Client: The target is a low molecular weight phosphatase family protein from Propionibacteriaceae.

Target sequence: MSADSIRILTVCTGNICRSPAAERLLAAGLGDAAQVTSAGTGALSGYPMDAAMVPLVQAAGASVDGFAARQLTPAMVKSADLILALTTAHRSQAVRLAPVAVRRSFTLLELARIVGSPAFPALTTDSVSDRLREMVQQAAPRRMLGADGVVDDDVPDPFRRGPEVFASSFVMIRDAVDVIVDAVH

Starting minibinder: NHRLSDEEVEEIVKFMFKLGDEYREANATEELRRAPRSPDGGLTALEIRIANNAVRMADLIIRILESQ

The two are predicted to dock like this:
């Protein structure tokens, strides 16, 4: 495996719905360029991906094999090259665990919005892994400052809320992941 | 073009969280202690806002110092 693979960590609360979907979609889109994992701020450790999320992930062409929920630790945040939180609260919780990660921590929707903007510069390095690193460096100074609540960067928690919420949360995740993956290919 | 070191970034972020924690403790009231907690992480809306503001302020300070 390449020593140059970027380590991406996705974060939500339970690590059974939102961050597992983001993890597996990113893994499918980035292949060997990234080592994608996930964790939860209050994880249902050892649980499989939620049964309602499984068919959505599979229909999008990603694997659910071998998934088990795990609790977020400071070491996980410190070792990640990119943290993608499913909500602003998750981002803040991850940064509190490992303050050095602030410039490489985004919400998923935030990163996709920055990267998908026509103003975002073209990524020019040769490998997908290096373009991912370049993307993180370019995105950090482009975050919008100061305006709490102007843009809703949270993916709704679908847990126990029925199939419409699972579908809408999944579509938000898939569309954001597609923007990020397309930017580096 | 004056990138801060990881140690400088860490100090700024820790300082902003410390100020947020001190604000929360100084303004703790019975009414705020009873406020509903989010299923996402078990925090009240105020605790979430304070933490998000700490991260946003740290990000702002880092940008200002690096832009010179």
């Amino acid at each position: 495996m390449s020593a140059d693979s970027i380590r991406i960590l996705t974060v939500c609360t339970g690590n059974i719905c939102r961050s597992p979907a983001a993890e597996r979609l990113l893994a499918a889109g980035l292949g060997d360029a990234a080592q994608v994992t996930s964790a939860g701020t209050g994880a249902l450790s050892g649980y499989p991906m939620d049964a309602a999320m499984v068919p959505l992930v599979q229909a999008a062409g990603a694997s659910v094999d071998g998934f088990a929920a795990r609790q977020l630790t400071p070491a996980m945040v410190k070792s990640a090259d990119l943290i993608l939180a499913l909500t602003t609260a998750h981002r803040s919780q991850a940064v509190r665990l490992a303050p050095v990660a602030v410039r490489r921590s985004f919400t998923l929707l935030e990163l996709a919005r920055i990267v998908g903007s026509p103003a975002f510069p073209a990524l020019t390095t040769d490998s997908v892994s290096d373009r991912l690193r370049e993307m993180v460096q370019q995105a950090a100074p482009r975050r919008m400052l100061g305006a709490d609540g102007v843009v809703d960067d949270d993916v709704p928690d679908p847990f126990r809320r029925g199939p419409e919420v699972f579908a809408s949360s999944f579509v938000m995740i898939r569309d954001a992941v597609d923007v990020i993956v397309d930017a580096v290919h | 073009n004056h990138r801060l070191s990881d140690e400088e970034v860490e100090e700024i972020v820790k300082f902003m969280f410390k100020l947020g924690d001190e604000y929360r403790e100084a303004n703790a009231t019975e009414e705020l202690r009873r406020a509903p907690r989010s299923p996402d992480g078990g925090l009240t809306a105020l605790e979430i806002r304070i933490a998000n503001n700490a991260v946003r302020m740290a990000d702002l300070i880092i940008r200002i110092l690096e832009s010179q």

Consultant: All structures and outcomes here come from comparing computed predictions, not from measurements.

Client: The first trial replaces the binder's F17. Is the F17I variant a stronger binder?

Consultant: No, it's predicted to be far weaker. F17, in helix 1, rests against the target's V95 and R96, while isoleucine reaches only R96. The shorter, branched side chain probably can't cover the surface that the ring does. F17 stays.

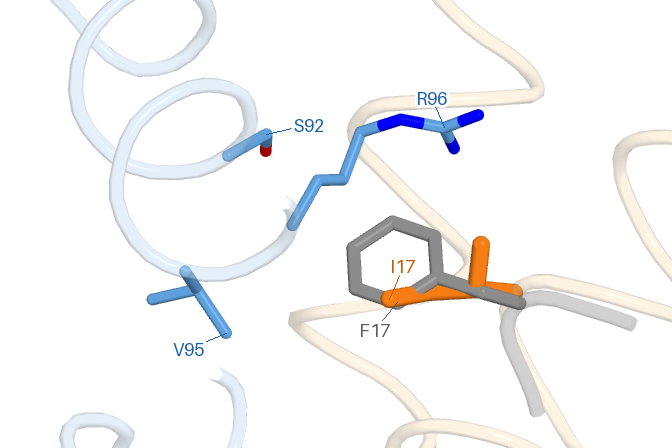
F17I near target S92, V95 and R96, with the old side chain gray, the new one orange and target residues blue. Dashes in these pictures mark polar contacts in a single prediction; some don't hold up in repeat predictions, and the text doesn't count them.

Client: D59L would impair recognition of the target. True?

Consultant: Not true; predicted recognition improves. D59, in helix 3, forms a salt bridge with the target's R143. Leucine gives that up and nestles among target V102, R103, R143 and L145. Arginine stems are nonpolar, so this patch seems to reward hydrophobic packing over charge pairing. Elsewhere, binder L43 meets target Q93, and binder D40 loses its salt bridge to target R18. D59L enters the working design.

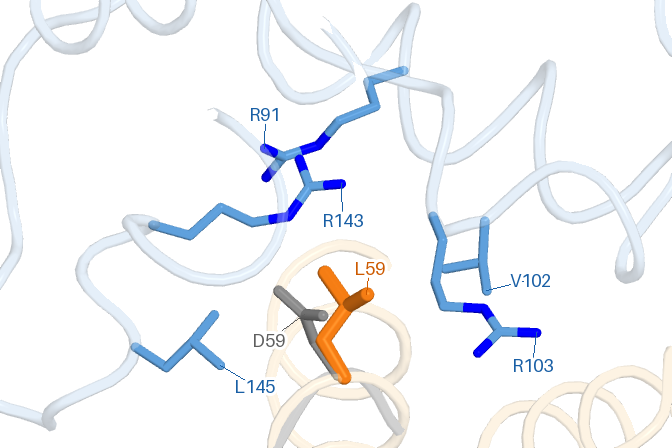
D59L with target R91, V102, R103, R143 and L145.

Client: Does I61R make the binder bind the target better?

Consultant: No, it's expected to bind far worse. Neither residue at this helix 3 position has a steady target contact, yet binder R56 loses its hold on target L145, and binder L59 leaves target R103. Isoleucine may support the binder's own fold, which a charged side chain could disturb. I61 stays.

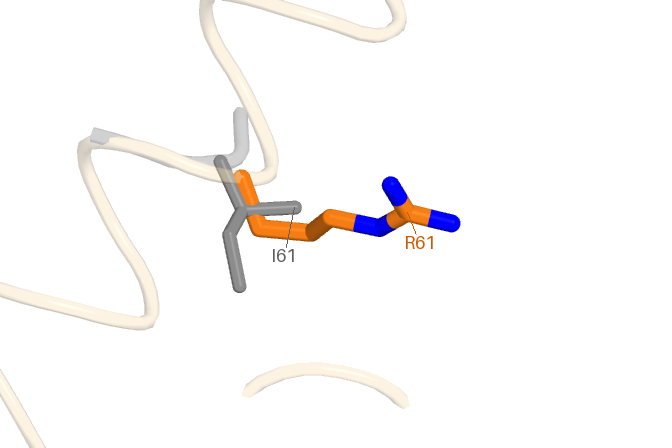
I61R, with no target residue near enough to draw.

Client: What's R56K likely to do to binding?

Consultant: Likely nothing, by the predictions. R56, in helix 3, lies against target L145 and hydrogen-bonds to its backbone, whereas lysine only grazes it. That bond appears to matter little. The working design keeps R56.

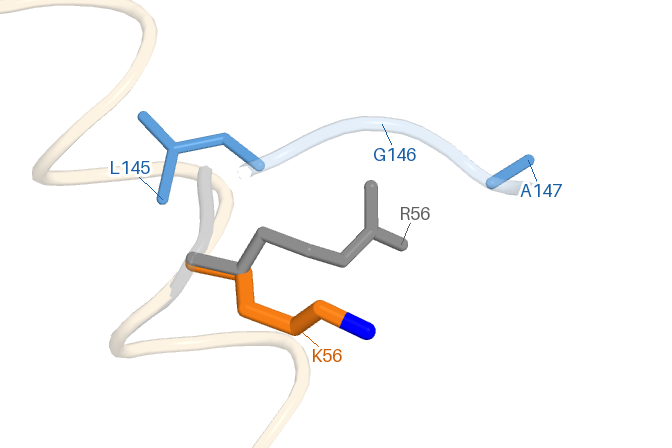
R56K beside target L145, G146 and A147.

Client: If F17E were adopted, would it be worth keeping?

Consultant: No, predicted binding declines sharply. Like isoleucine, glutamate keeps contact with target R96 but loses V95, and it forms no salt bridge with the arginine despite the opposite charge. Both results suggest this spot needs a broad nonpolar face, so F17 remains.

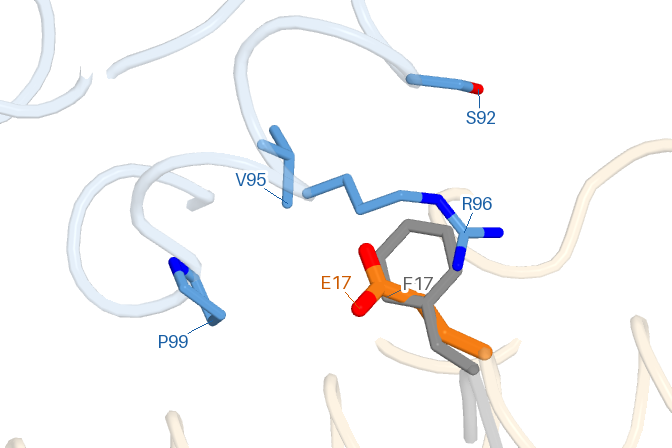
F17E with target S92, V95, R96 and P99.

Client: Is the R63M variant a stronger binder?

Consultant: No, it's modelled to bind about as well. R63, in helix 3, hydrogen-bonds to the backbone of target P141 and R143 and leans on L145. Methionine can't donate those bonds and just brushes P141 and L145. Binder D40 gains contacts with target T13 and R18, so the loss may be either minor or offset. The replacement isn't kept.

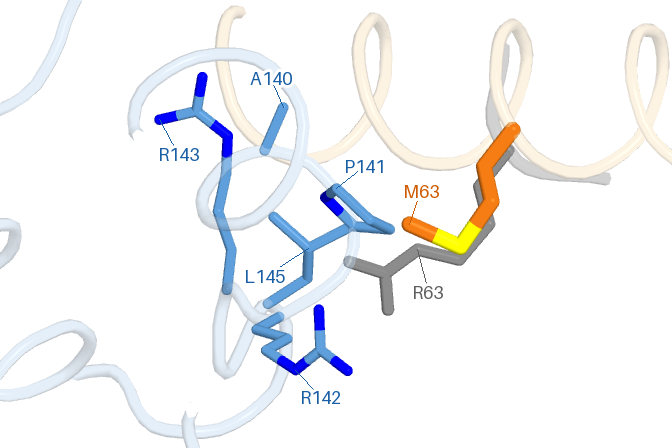
R63M beside target P141, R143 and L145.

Client: D40R would impair recognition. True?

Consultant: Not true in this working design; computed recognition stays steady. D40 sits in a binder loop and here only skims target T13, while arginine settles against it. The aspartate seems to have little to lose in this pose. D40 is retained.

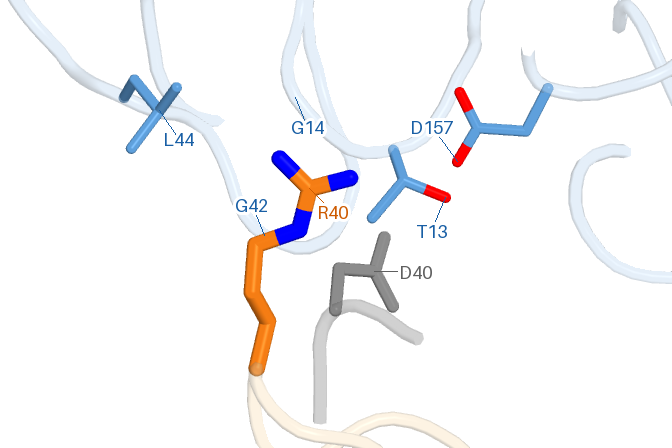
D40R near target T13, G14 and D157, with the old binder laid onto the new pose.

Client: Does G41T make it bind better?

Consultant: Yes, predicted binding goes up. G41, in the same loop, has no lasting target contact, and threonine only lightly meets target T13, A89, H90 and Q93. Its neighbor D40, however, gains a backbone hydrogen bond to target T13, a salt bridge with R18 and contact with D157, while binder L43 leaves target Q93. Threonine is less flexible than glycine and may steady the loop against the target. G41T joins D59L in the working design.

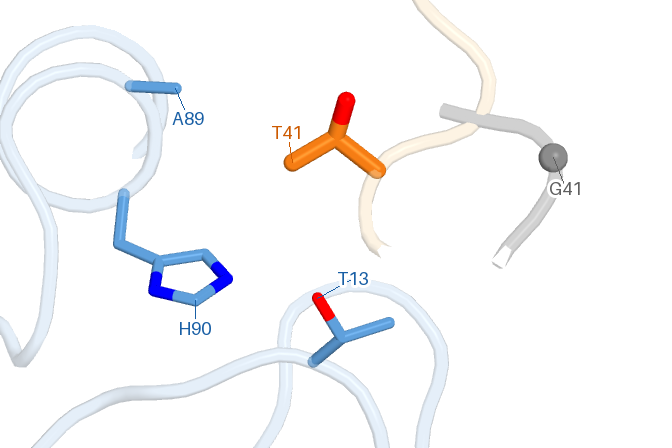
G41T near target T13, A89 and H90, with the old binder superimposed on the new pose.

Client: What's R56K likely to do on this background?

Consultant: Likely nothing; modelled binding holds level. Arginine now rests on target L145 without the hydrogen bond, and lysine makes glancing contact with target R91, L145 and A147. Either long, positive side chain seems acceptable. R56 stays.

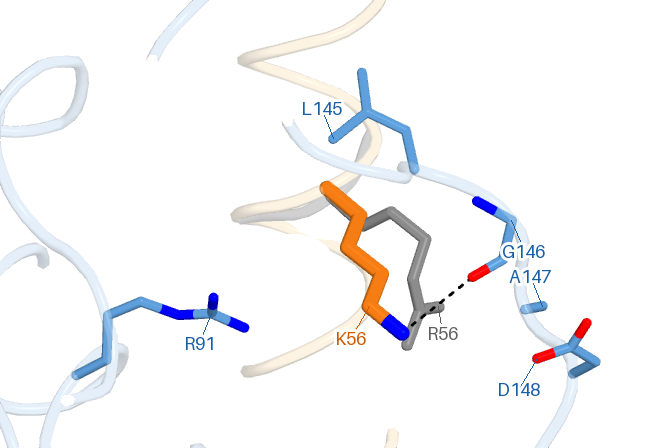
R56K with target R91, L145, A147 and D148.

Client: Would R63Q be worth keeping for binding purposes?

Consultant: Not especially; predicted binding barely changes. Glutamine loses the backbone bonds to target P141 and R143 and sits loosely by P141 and L145. Nothing is gained elsewhere this time, which suggests those bonds are dispensable. The working design is unchanged.

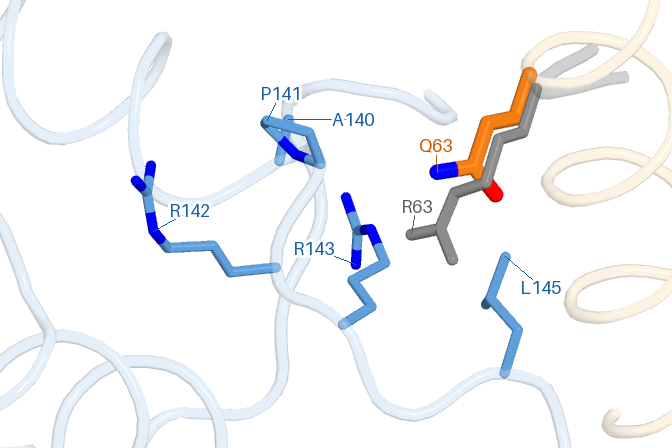
R63Q beside target P141, R143 and L145.

Client: With T41 in place, is the D40R variant a stronger binder?

Consultant: No, it's predicted to be weaker. D40 now hydrogen-bonds to target T13 and pairs with R18. Arginine holds no steady contact, perhaps because R18 repels it, and binder A51 also loses its backbone hydrogen bond to target S92. A replacement that was neutral earlier apparently becomes costly once the aspartate is engaged. D40 stays.

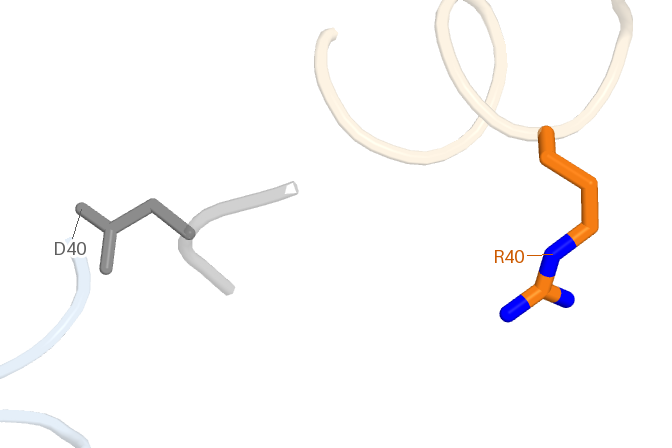
D40R, with the old binder laid onto the new pose and no target residue near enough to draw.

Client: R63G would impair recognition. True?

Consultant: Not true; recognition is expected to stay steady. Glycine gives up the contacts with target P141, R143 and L145, while binder N52 gains a backbone hydrogen bond to target S92. Since even removing the side chain is tolerated, position 63 probably contributes little. With no gain, R63 remains.

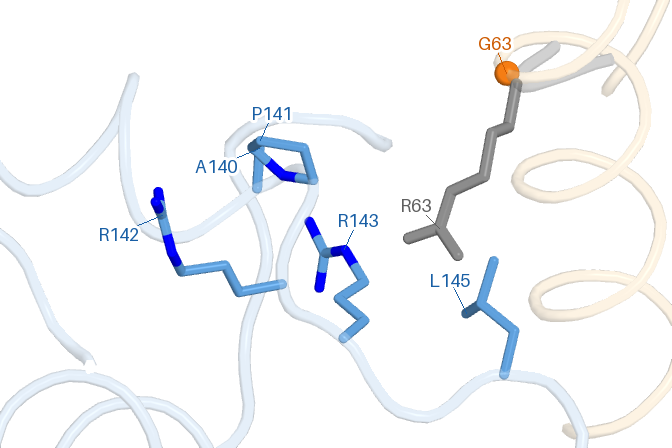
R63G beside target P141, R143 and L145.

Client: Does D40T improve binding?

Consultant: No, it binds worse in the predictions. Threonine still touches target T13 but loses the hydrogen bonds to it and the salt bridge with R18. Removing the negative charge near the target's acidic D157 evidently doesn't compensate. The carboxylate seems to matter in this loop, and the working design keeps it.

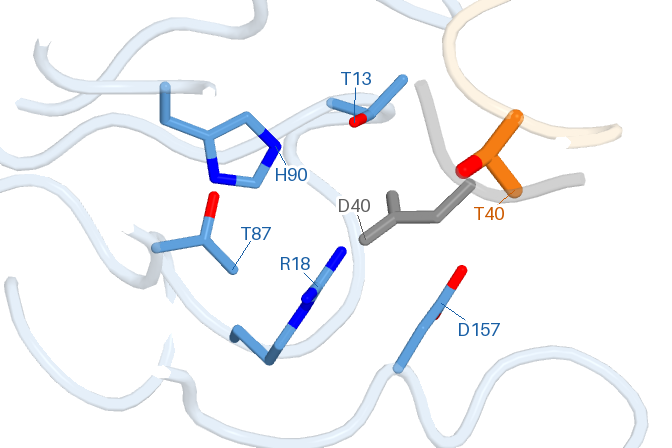
D40T with target T13, R18, T87, H90 and D157.

Client: What's N1Q likely to do to binding?

Consultant: Likely nothing, as computed. Neither amide at the binder's amino terminus makes a steady target contact, so the extra length presumably has nothing to act on. N1 stays.

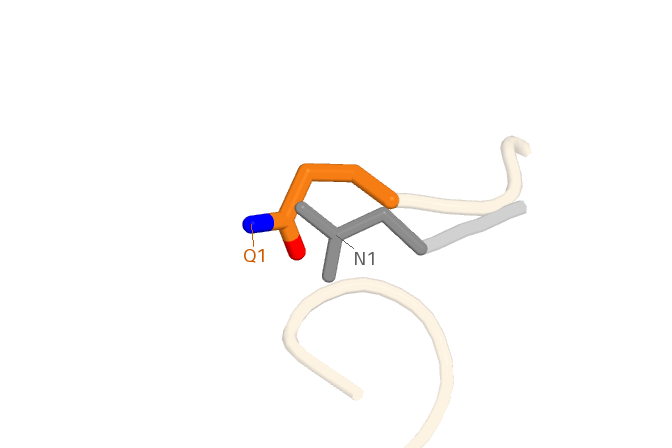
N1Q, with no target residue near enough to draw.

Client: If V9L were adopted, would it be worth keeping?

Consultant: Not especially; expected binding hardly moves. V9, in helix 1, sits just within reach of target P99, V100, V102 and R103. The longer leucine makes firmer contact with R103, but apparently too little to matter. V9 stays.

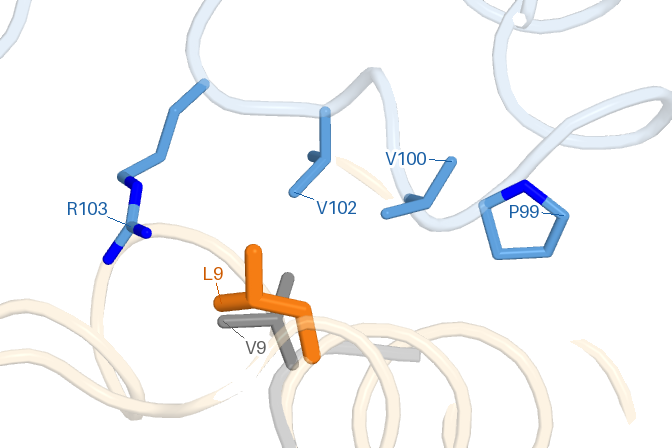
V9L with target P99, V100, V102 and R103.

Client: Which design comes out best overall?

Consultant: The D59L+G41T variant. It's predicted to bind far better than the starting design, and its modelled interface is a confident one.

Its sequence: NHRLSDEEVEEIVKFMFKLGDEYREANATEELRRAPRSPDTGLTALEIRIANNAVRMALLIIRILESQ

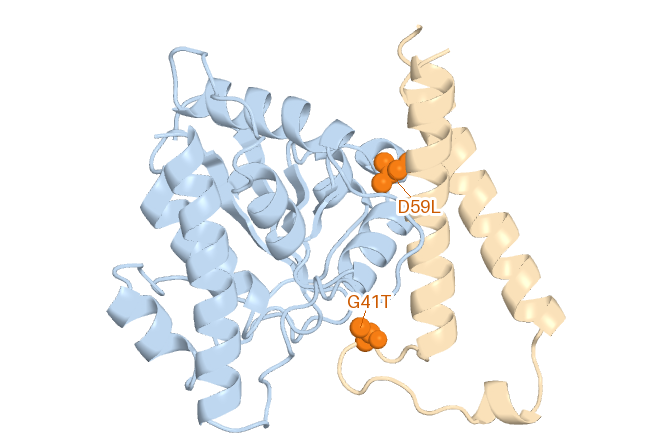
The whole final complex, with the target pale blue, the binder pale orange and the side chains that differ from the start as orange spheres.

Client: So what does this target want from a binder?

Consultant: The predictions favor two nonpolar anchors and a polar loop. Binder position 17 does best with an aromatic ring spanning target V95 and R96. Position 59 prefers leucine to aspartate, tucked among target V102, R103, R143 and L145. In the loop, they favor threonine over glycine at 41, together with aspartate at 40 to engage target T13 and R18.

Binder positions 1, 9, 56 and 63 tolerate the replacements tried, even where hydrogen bonds disappear. The predictions argue against trading F17 for a smaller or acidic side chain, and against replacing D40 with arginine or threonine once T41 is present. They also favor keeping isoleucine rather than arginine at 61, where it may support the interface from within the binder.